# Nanobody substitutions against a SnoaL-like domain-containing protein

Target, a SnoaL-like domain-containing protein from Mycobacteriaceae: MSSVADTVRRYVQLLGSGSADELTALFTHDATVEDPVGSGVRRGHDAIRELYRRIEKQDRAVELLSLHVNGAEAAFLARLTVITDGARISIDGIDVMAFDEHARITSMRAFWSPPG

Starting nanobody, numbered sequentially along the chain: QVQLQESGGGLVQAGGSLRLSCAASGNIRGIFATGWYRQAPGKERELVASIESSGDTNYADSVKGRFTISRDNAKNTVYLQMNSLKPEDTAVYYCAAIRLEDPRYSRHGLILEFYWGQGTQVTVSS

A model of the two together, with the target as the first chain:
């Protein structure tokens, strides 16, 4: 049985180099994603897959900067870097996740702000 | 919707220095990065240096140690200090701002738009 920490590390790895299908498979079928918090809740695999299909075409990297796990919940800081026409765009976001007994993601809430 | 005004180009002898300025106006909220690109005749445009909203900088290998990008937030102006200039630095230099156009998407599906200045010629004579 995979640990919660292993699932977070896998999620970050897949954000950088994986497919939308691989990312979606980490979630339970009725999982929710709110990214960023306040933008509305995506529910279920179809909505979650649609979200992650957007990143498949980006030149991107993701780095896990810190991770804390308490029971079946985790909070982590990750840096997303996107290269566009040679220029680097970086976003630091804090993600909070809850998990089921098999360490699949049941909910994710992301905190980040655009500049200015 | 973002206007960029470049200045500071010109003719200089090899070994000399120039400072380019890029003043931004208009709807400047949501600019993730501002950068300098250059294009020499017959060549593709290339990134020279960029500065993120955080202040983090990035340089092409060919200019590291010679060029410095900086920002004055009070003036909404980005500078490129170019020292130890070489004939190979001869190009039209363009300022570009990379701005978030639609804040409704998650950080993973950002819609970004480039805004370009009109360019300023830098000519380095041997």
């Amino acid at each position: 049985m995979s640990s919660v920490a292993d699932t977070v590390r896998r999620y970050v790895q897949l954000l950088g180099s994986g497919s939308a299908d691989e990312l979606t498979a980490l979630f339970t079928h009725d999982a929710t994603v709110e990214d960023p918090v306040g933008s509305g809740v995506r529910r279920g695999h179809d909505a979650i897959r649609e979200l992650y299909r957007r990143i498949e075409k980006q030149d991107r990297a993701v780095e896990l900067l810190s991770l804390h796990v308490n029971g079946a919940e985790a909070a982590f800081l990750a840096r997303l870097t996107v290269i566009t026409d040679g220029a680097r765009i970086s976003i630091d976001g804090i993600d909070v996740m809850a998990f089921d007994e098999h360490a699949r993601i049941t909910s994710m809430r992301a905190f980040w702000s655009p500049p200015g | 919707q973002v206007q960029l005004q470049e200045s500071g180009g010109g003719l200089v002898q090899a070994g000399g220095s120039l400072r380019l300025s890029c003043a931004a106006s208009g709807n400047i909220r949501g600019i993730f990065a501002t950068g300098w690109y250059r294009q020499a005749p017959g060549k593709e445009r290339e990134l020279v240096a960029s500065i993120e909203s955080s202040g983090d900088t990035n340089y092409a290998d060919s200019v590291k140690g010679r060029f410095t990008i900086s920002r004055d937030n009070a003036k909404n102006t980005v500078y490129l200090q170019m020292n130890s200039l070489k004939p190979e630095d001869t190009a039209v230099y363009y300022c570009a701002a990379i701005r978030l156009e639609d804040p409704r998407y998650s950080r993973h599906g950002l819609i970004l738009e480039f805004y370009w200045g009109q360019g300023t010629q830098v000519t380095v004579s041997s």

All structures and outcomes reflect a computational prediction of the interface, not an experiment.

## 1. I31→Y

The CDR1 substitution I31→Y is inferior by the score. Both side chains only graze target P115. Binder F32 gains target P114, but neighbouring G30 loses its backbone hydrogen bond to target P115, suggesting that the bulkier ring disturbs the loop.

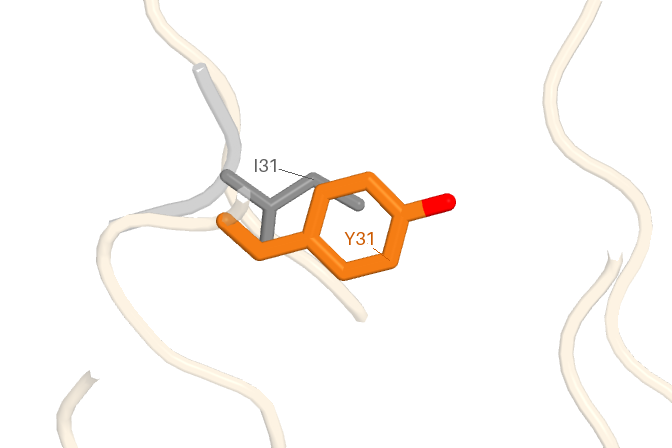
I31→Y, with the old side chain gray and the new one orange; target residues, blue in these close-ups, are too distant to be drawn here. In every panel, a dashed line is a polar contact in that particular model; the discussion ignores those that don't recur across predictions.

## 2. Y105→V

Y105→V in CDR3 leaves the score essentially unchanged, and the template stays. Tyrosine packs against target R54, whereas valine merely brushes target D35, P36 and W112. A new hydrogen bond from binder S106 to target D35 may compensate.

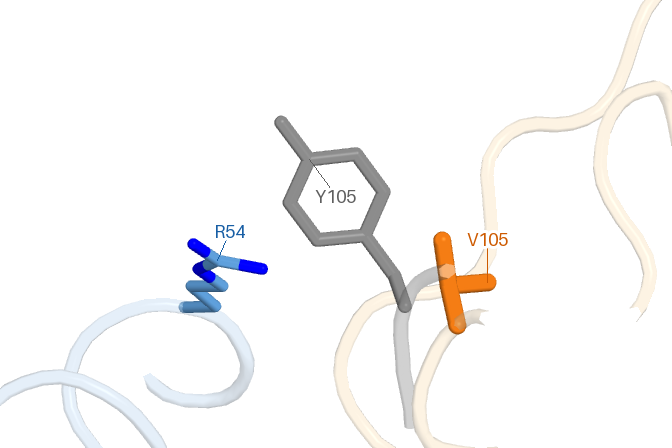
Y105→V beside target R54.

## 3. I31→L, L100→M, G109→T

Combining I31→L in CDR1 with L100→M and G109→T in CDR3 gives an inferior score. L31 stays peripheral, methionine adds target W112 to the contact with P114, and threonine meets target R54. Meanwhile, binder Y105 leaves target R54 and binder I98 leaves target T84, so the gains appear to come at the expense of existing packing.

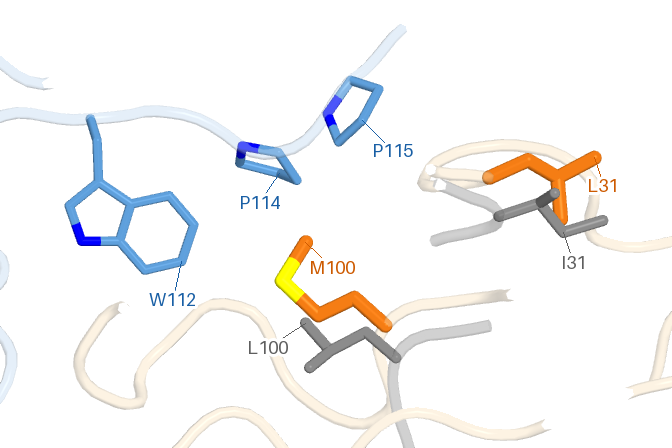
L100→M and I31→L with target W112, P114 and P115.

## 4. E52→G, S53→L, L110→M

With E52→G and S53→L in CDR2 and L110→M in CDR3, the variant is far inferior by the score. Glycine gives up the glutamate's salt bridge to target R88 and hydrogen bonds to S90, and the pose shifts. The other replacements keep their packing partners, making the glutamate's loss a plausible, though not isolated, cause.

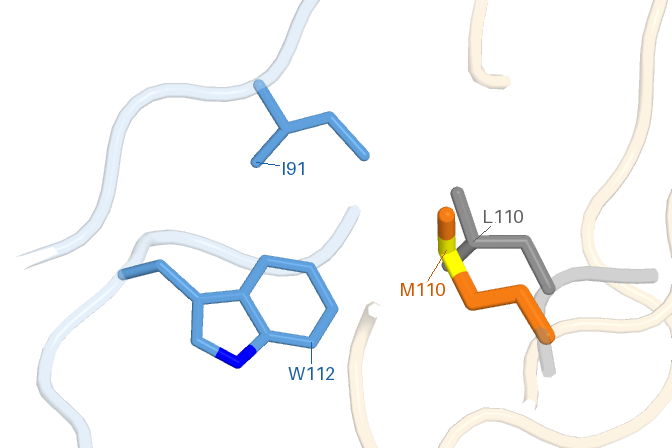
L110→M with target I91 and W112.

## 5. L100→P

L100→P in CDR3 is superior by the score and enters the template. Leucine packs against target P114; proline has no stable contact, and binder P103 takes over that partner. Binder F32 also gains target W112, although some CDR3 contacts disappear. Proline restricts the backbone, so the benefit may lie in loop shape.

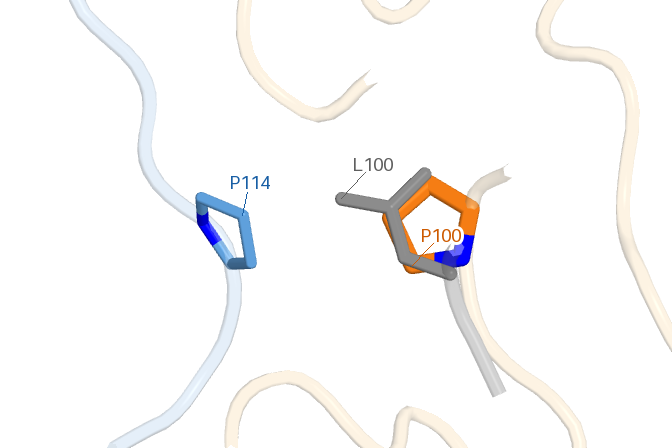
L100→P near target P114.

## 6. F32→L, Y105→L

Together, F32→L in CDR1 and Y105→L in CDR3 yield a superior score, and both are carried forward. L32 keeps target I89 and P115 but releases I91 and W112. L105 drops the contacts with target L51 and R54 while retaining a backbone hydrogen bond to W112.

Binder R107 trades its salt bridge with target D95 for a hydrogen bond to the target I91 backbone. The smaller side chains may let CDR3 settle differently, but neither can be credited alone.

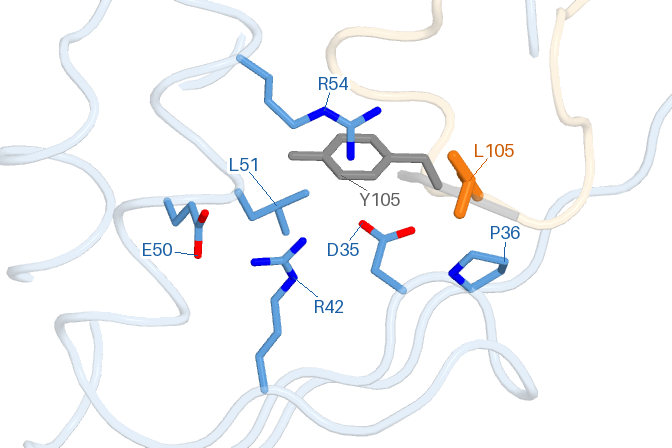
Y105→L among target D35, P36, R42, E50, L51 and R54.

## 7. G30→N, S53→V, L105→P

The variant carrying G30→N (CDR1), S53→V (CDR2) and L105→P (CDR3) scores as far inferior. V53 still packs against target P115, but backbone hydrogen bonds vanish from position 30 to target P115 and from position 105 to target W112. Proline has no amide hydrogen to donate, which may explain the latter loss.

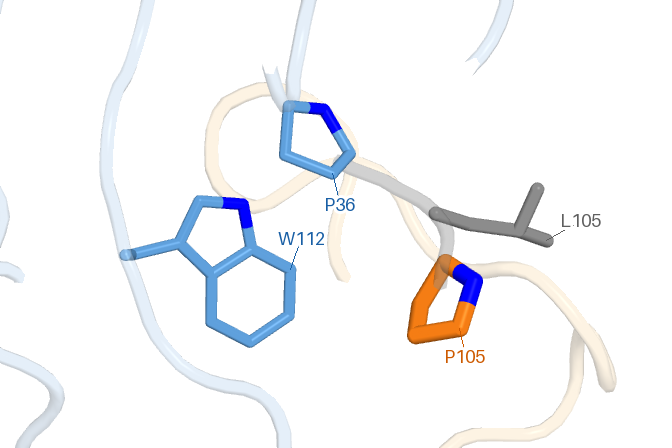
L105→P with target P36 and W112.

## 8. G30→Q, N58→R, F114→I

G30→Q (CDR1), N58→R (CDR2) and F114→I (CDR3) are jointly far inferior by the score. Glutamine loses the backbone bond to target P115. Arginine forfeits the asparagine's hydrogen bond to target R88 and brings like charges together. Isoleucine keeps target D85 but not T84. Any of these could contribute.

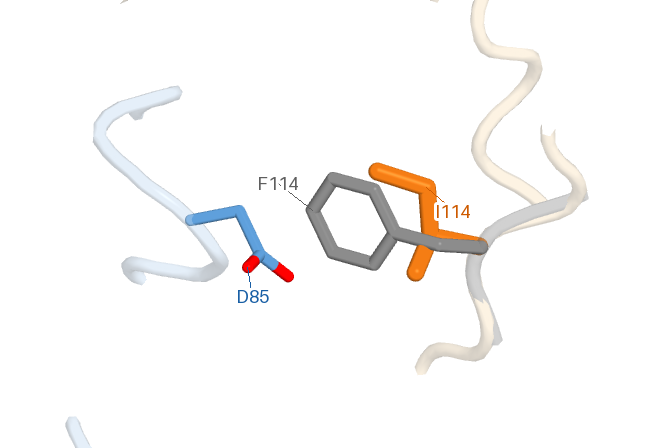
F114→I at target D85, with the old binder superposed on the new pose.

## 9. R107→L

On its own, R107→L in CDR3 gives a far inferior score. Arginine hydrogen-bonds to the backbone of target A78 and I91 while packing against L80, I91, G93 and W112. Leucine retains only the last two packing partners and gains a backbone bond to target D35. The site appears to need both length and a polar tip.

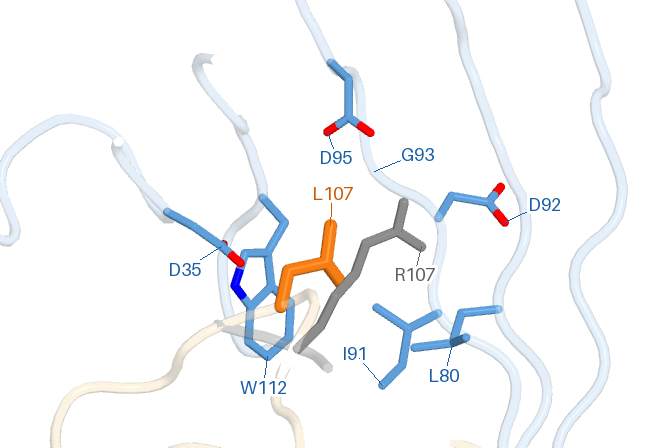
R107→L among target D35, L80, I91, G93, D95 and W112.

## 10. A33→I, P103→W, R107→N

A33→I in CDR1 with P103→W and R107→N in CDR3 is far inferior by the score. In the template, A33 skirts target R88 and I89, P103 rests on target P114, and R107 bonds to the target backbone. The variant cannot be placed reliably, so no new contacts are available to explain the result.

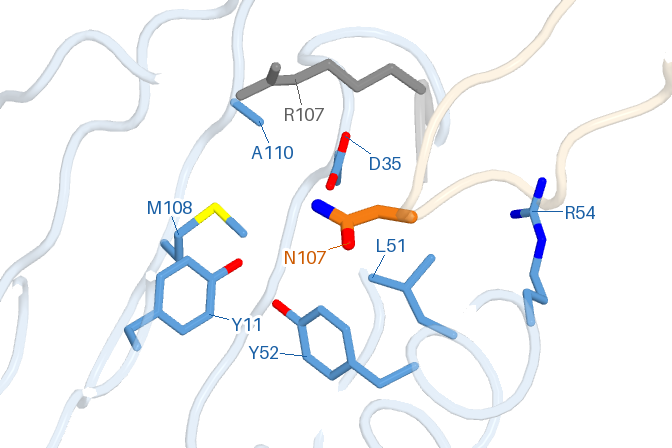
R107→N, superposed on the template's pose, near target Y11, D35, L51, Y52 and R54.

## 11. R107→F

The score rates R107→F inferior to the template. Phenylalanine preserves the arginine's packing and adds target D92, but its side chain cannot hydrogen-bond to the target A78 and I91 backbone. Fuller packing may explain why it suffers less than leucine.

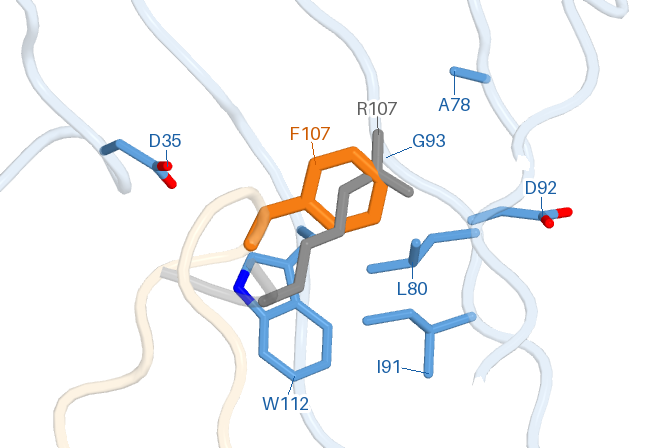
R107→F among target A78, L80, I91, D92, G93 and W112.

## 12. R107→L, F114→D

Pairing R107→L with F114→D in CDR3 produces a far inferior variant by the score. Leucine again lacks the arginine's hydrogen bonds. Aspartate abandons the ring's packing on target T84 and D85, whose charge may repel it, and binder framework residue Y37 also loses target D85. Since R107→L is very costly alone, the aspartate's share is uncertain.

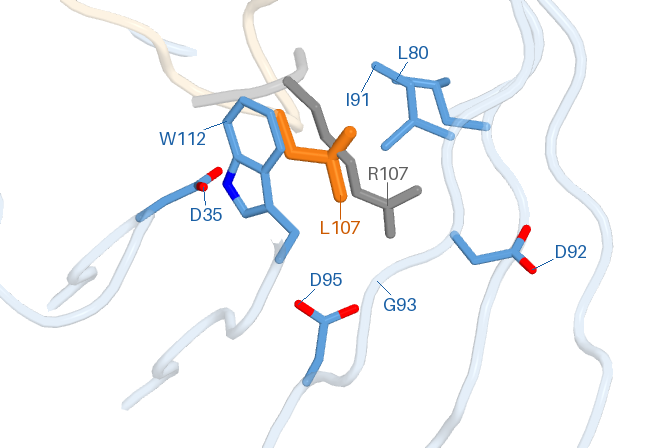
R107→L with target D35, L80, I91, D95 and W112.

## 13. G30→V, S50→L, R107→L

A far inferior score follows G30→V (CDR1), S50→L (CDR2) and R107→L (CDR3). L50 packs against target A87, which serine only grazes. However, valine loses the backbone bond to target P115, and L107 packs only against target L80 and G93. Removing the arginine could itself account for the result.

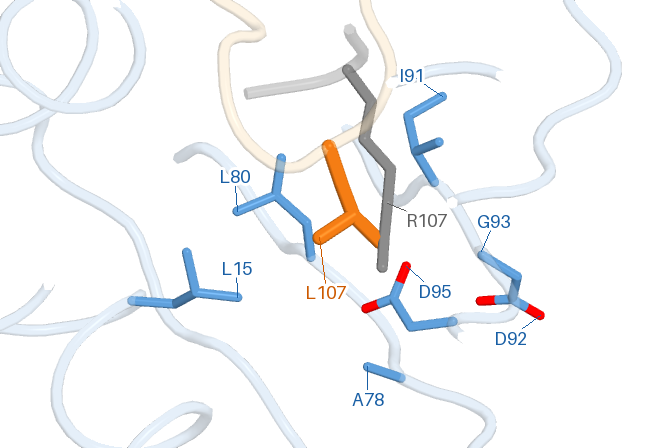
R107→L with target L15, A78, L80, I91 and G93.

## 14. G30→A, G109→E, L112→F

G30→A in CDR1 with G109→E and L112→F in CDR3 is superior by the score, and all three join the template. Alanine preserves the backbone bond to target P115. Glutamate, replacing a glycine with little contact, forms a salt bridge to target R42 and packs against L51. Phenylalanine extends the leucine's contact with target T84 to the hydrophobic V82 and I89.

Binder R107 exchanges its bonds to the target backbone for a salt bridge with target D95, and binder H108 engages target Y52 and I55. Charge pairing and fuller packing both plausibly help, though their effects are not separated.

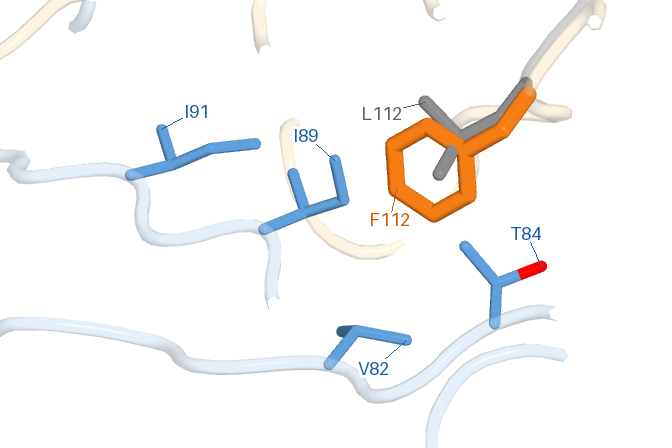
L112→F against target V82, T84, I89 and I91.

## 15. S106→D, F112→S, F114→W

By the score, the CDR3 set S106→D, F112→S and F114→W is far inferior. Aspartate swaps a hydrogen bond with the acidic target D35 for a salt bridge to R54. Serine surrenders the ring's packing on target V82, T84 and I89, a likely cost, while tryptophan keeps target T84 and D85. Binder A30 also loses its bond to target P115.

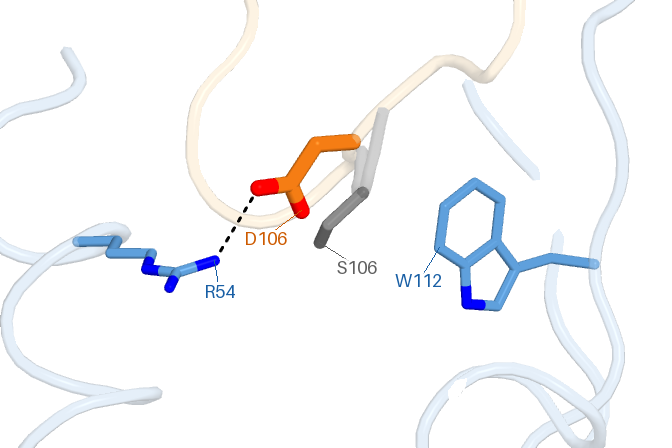
S106→D near target R54 and W112, with the old binder superposed on the new pose.

## 16. L105→F, I111→L

L105→F with I111→L, both in CDR3, scores as inferior. Position 105 keeps its backbone bond to target W112, and position 111 still packs against target R54. Binder H108 loses its backbone bond to target I55, but the contacts otherwise offer little explanation.

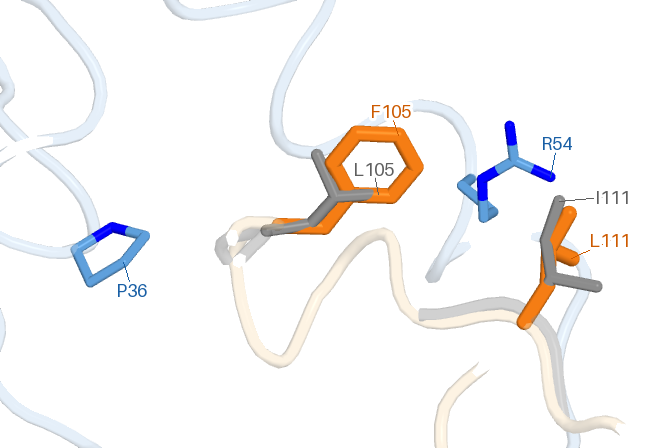
L105→F and I111→L with target P36 and R54.

## 17. E52→T

The single CDR2 substitution E52→T is inferior by the score. Glutamate packs against target R88 and hydrogen-bonds to both the backbone and side chain of S90. Threonine only brushes this strand and is probably too short to reproduce those bonds.

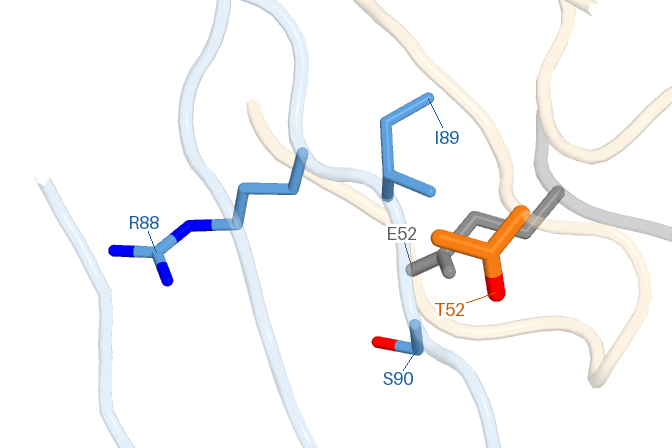
E52→T beside target R88, I89 and S90.

## 18. E52→L, R104→N, L105→Y

E52→L in CDR2 with R104→N and L105→Y in CDR3 returns an inferior score. Position 104 remains marginal near target P36, and Y105 keeps the backbone bond to target W112. L52 packs against target S90 but cannot replace the glutamate's hydrogen bonds, consistent with a need for a long polar side chain.

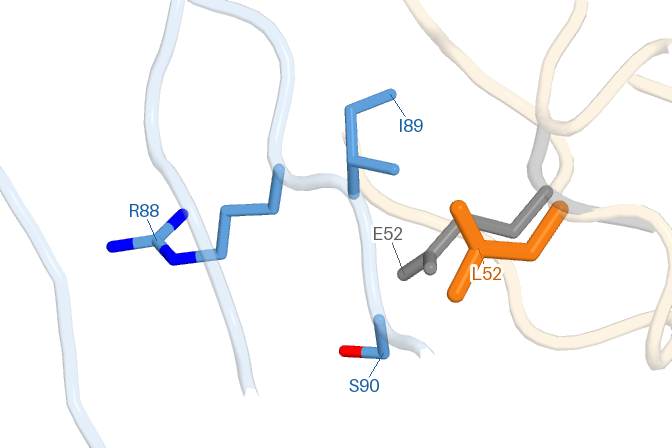
E52→L beside target R88, I89 and S90.

## Final design and target preferences

Variant 14 is the best overall, far superior to the start by the score and with a confidently predicted interface. It carries G30→A, F32→L, L100→P, Y105→L, G109→E and L112→F.

Final sequence: QVQLQESGGGLVQAGGSLRLSCAASGNIRAILATGWYRQAPGKERELVASIESSGDTNYADSVKGRFTISRDNAKNTVYLQMNSLKPEDTAVYYCAAIRPEDPRLSRHELIFEFYWGQGTQVTVSS

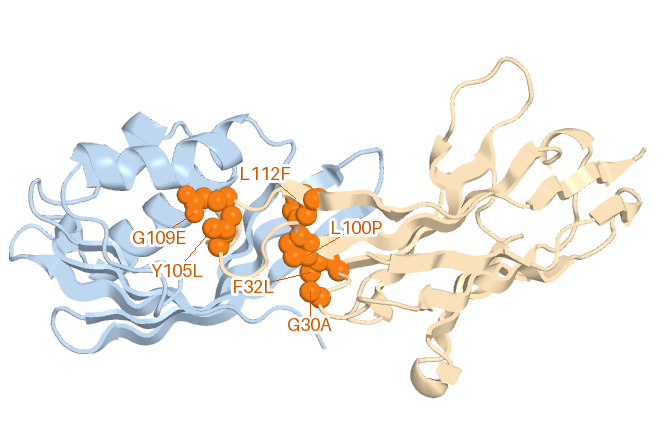
The final complex, with the target pale blue, the binder pale orange and side chains that differ from the start as orange spheres.

The predictions favor long polar side chains at two binder positions: arginine at 107, packing against target I91, G93 and W112 and pairing with D95, and glutamate at 52, hydrogen-bonding to target S90. Proline at 100 helps, apparently indirectly.

Evidence from combined substitutions also favors glutamate at binder position 109 opposite target R42, aromatic rings at 112 and 114 over the target's V82, T84, D85 and I89 surface, and leucine at 32 and 105. Glycine or alanine at 30 permits the backbone bond to target P115.

The predictions argue against hydrophobic replacements for binder R107, short or nonpolar residues at 52, and tyrosine at 31. Less certainly, they disfavor larger residues at 30, proline at 105 and small polar residues at 112 or 114.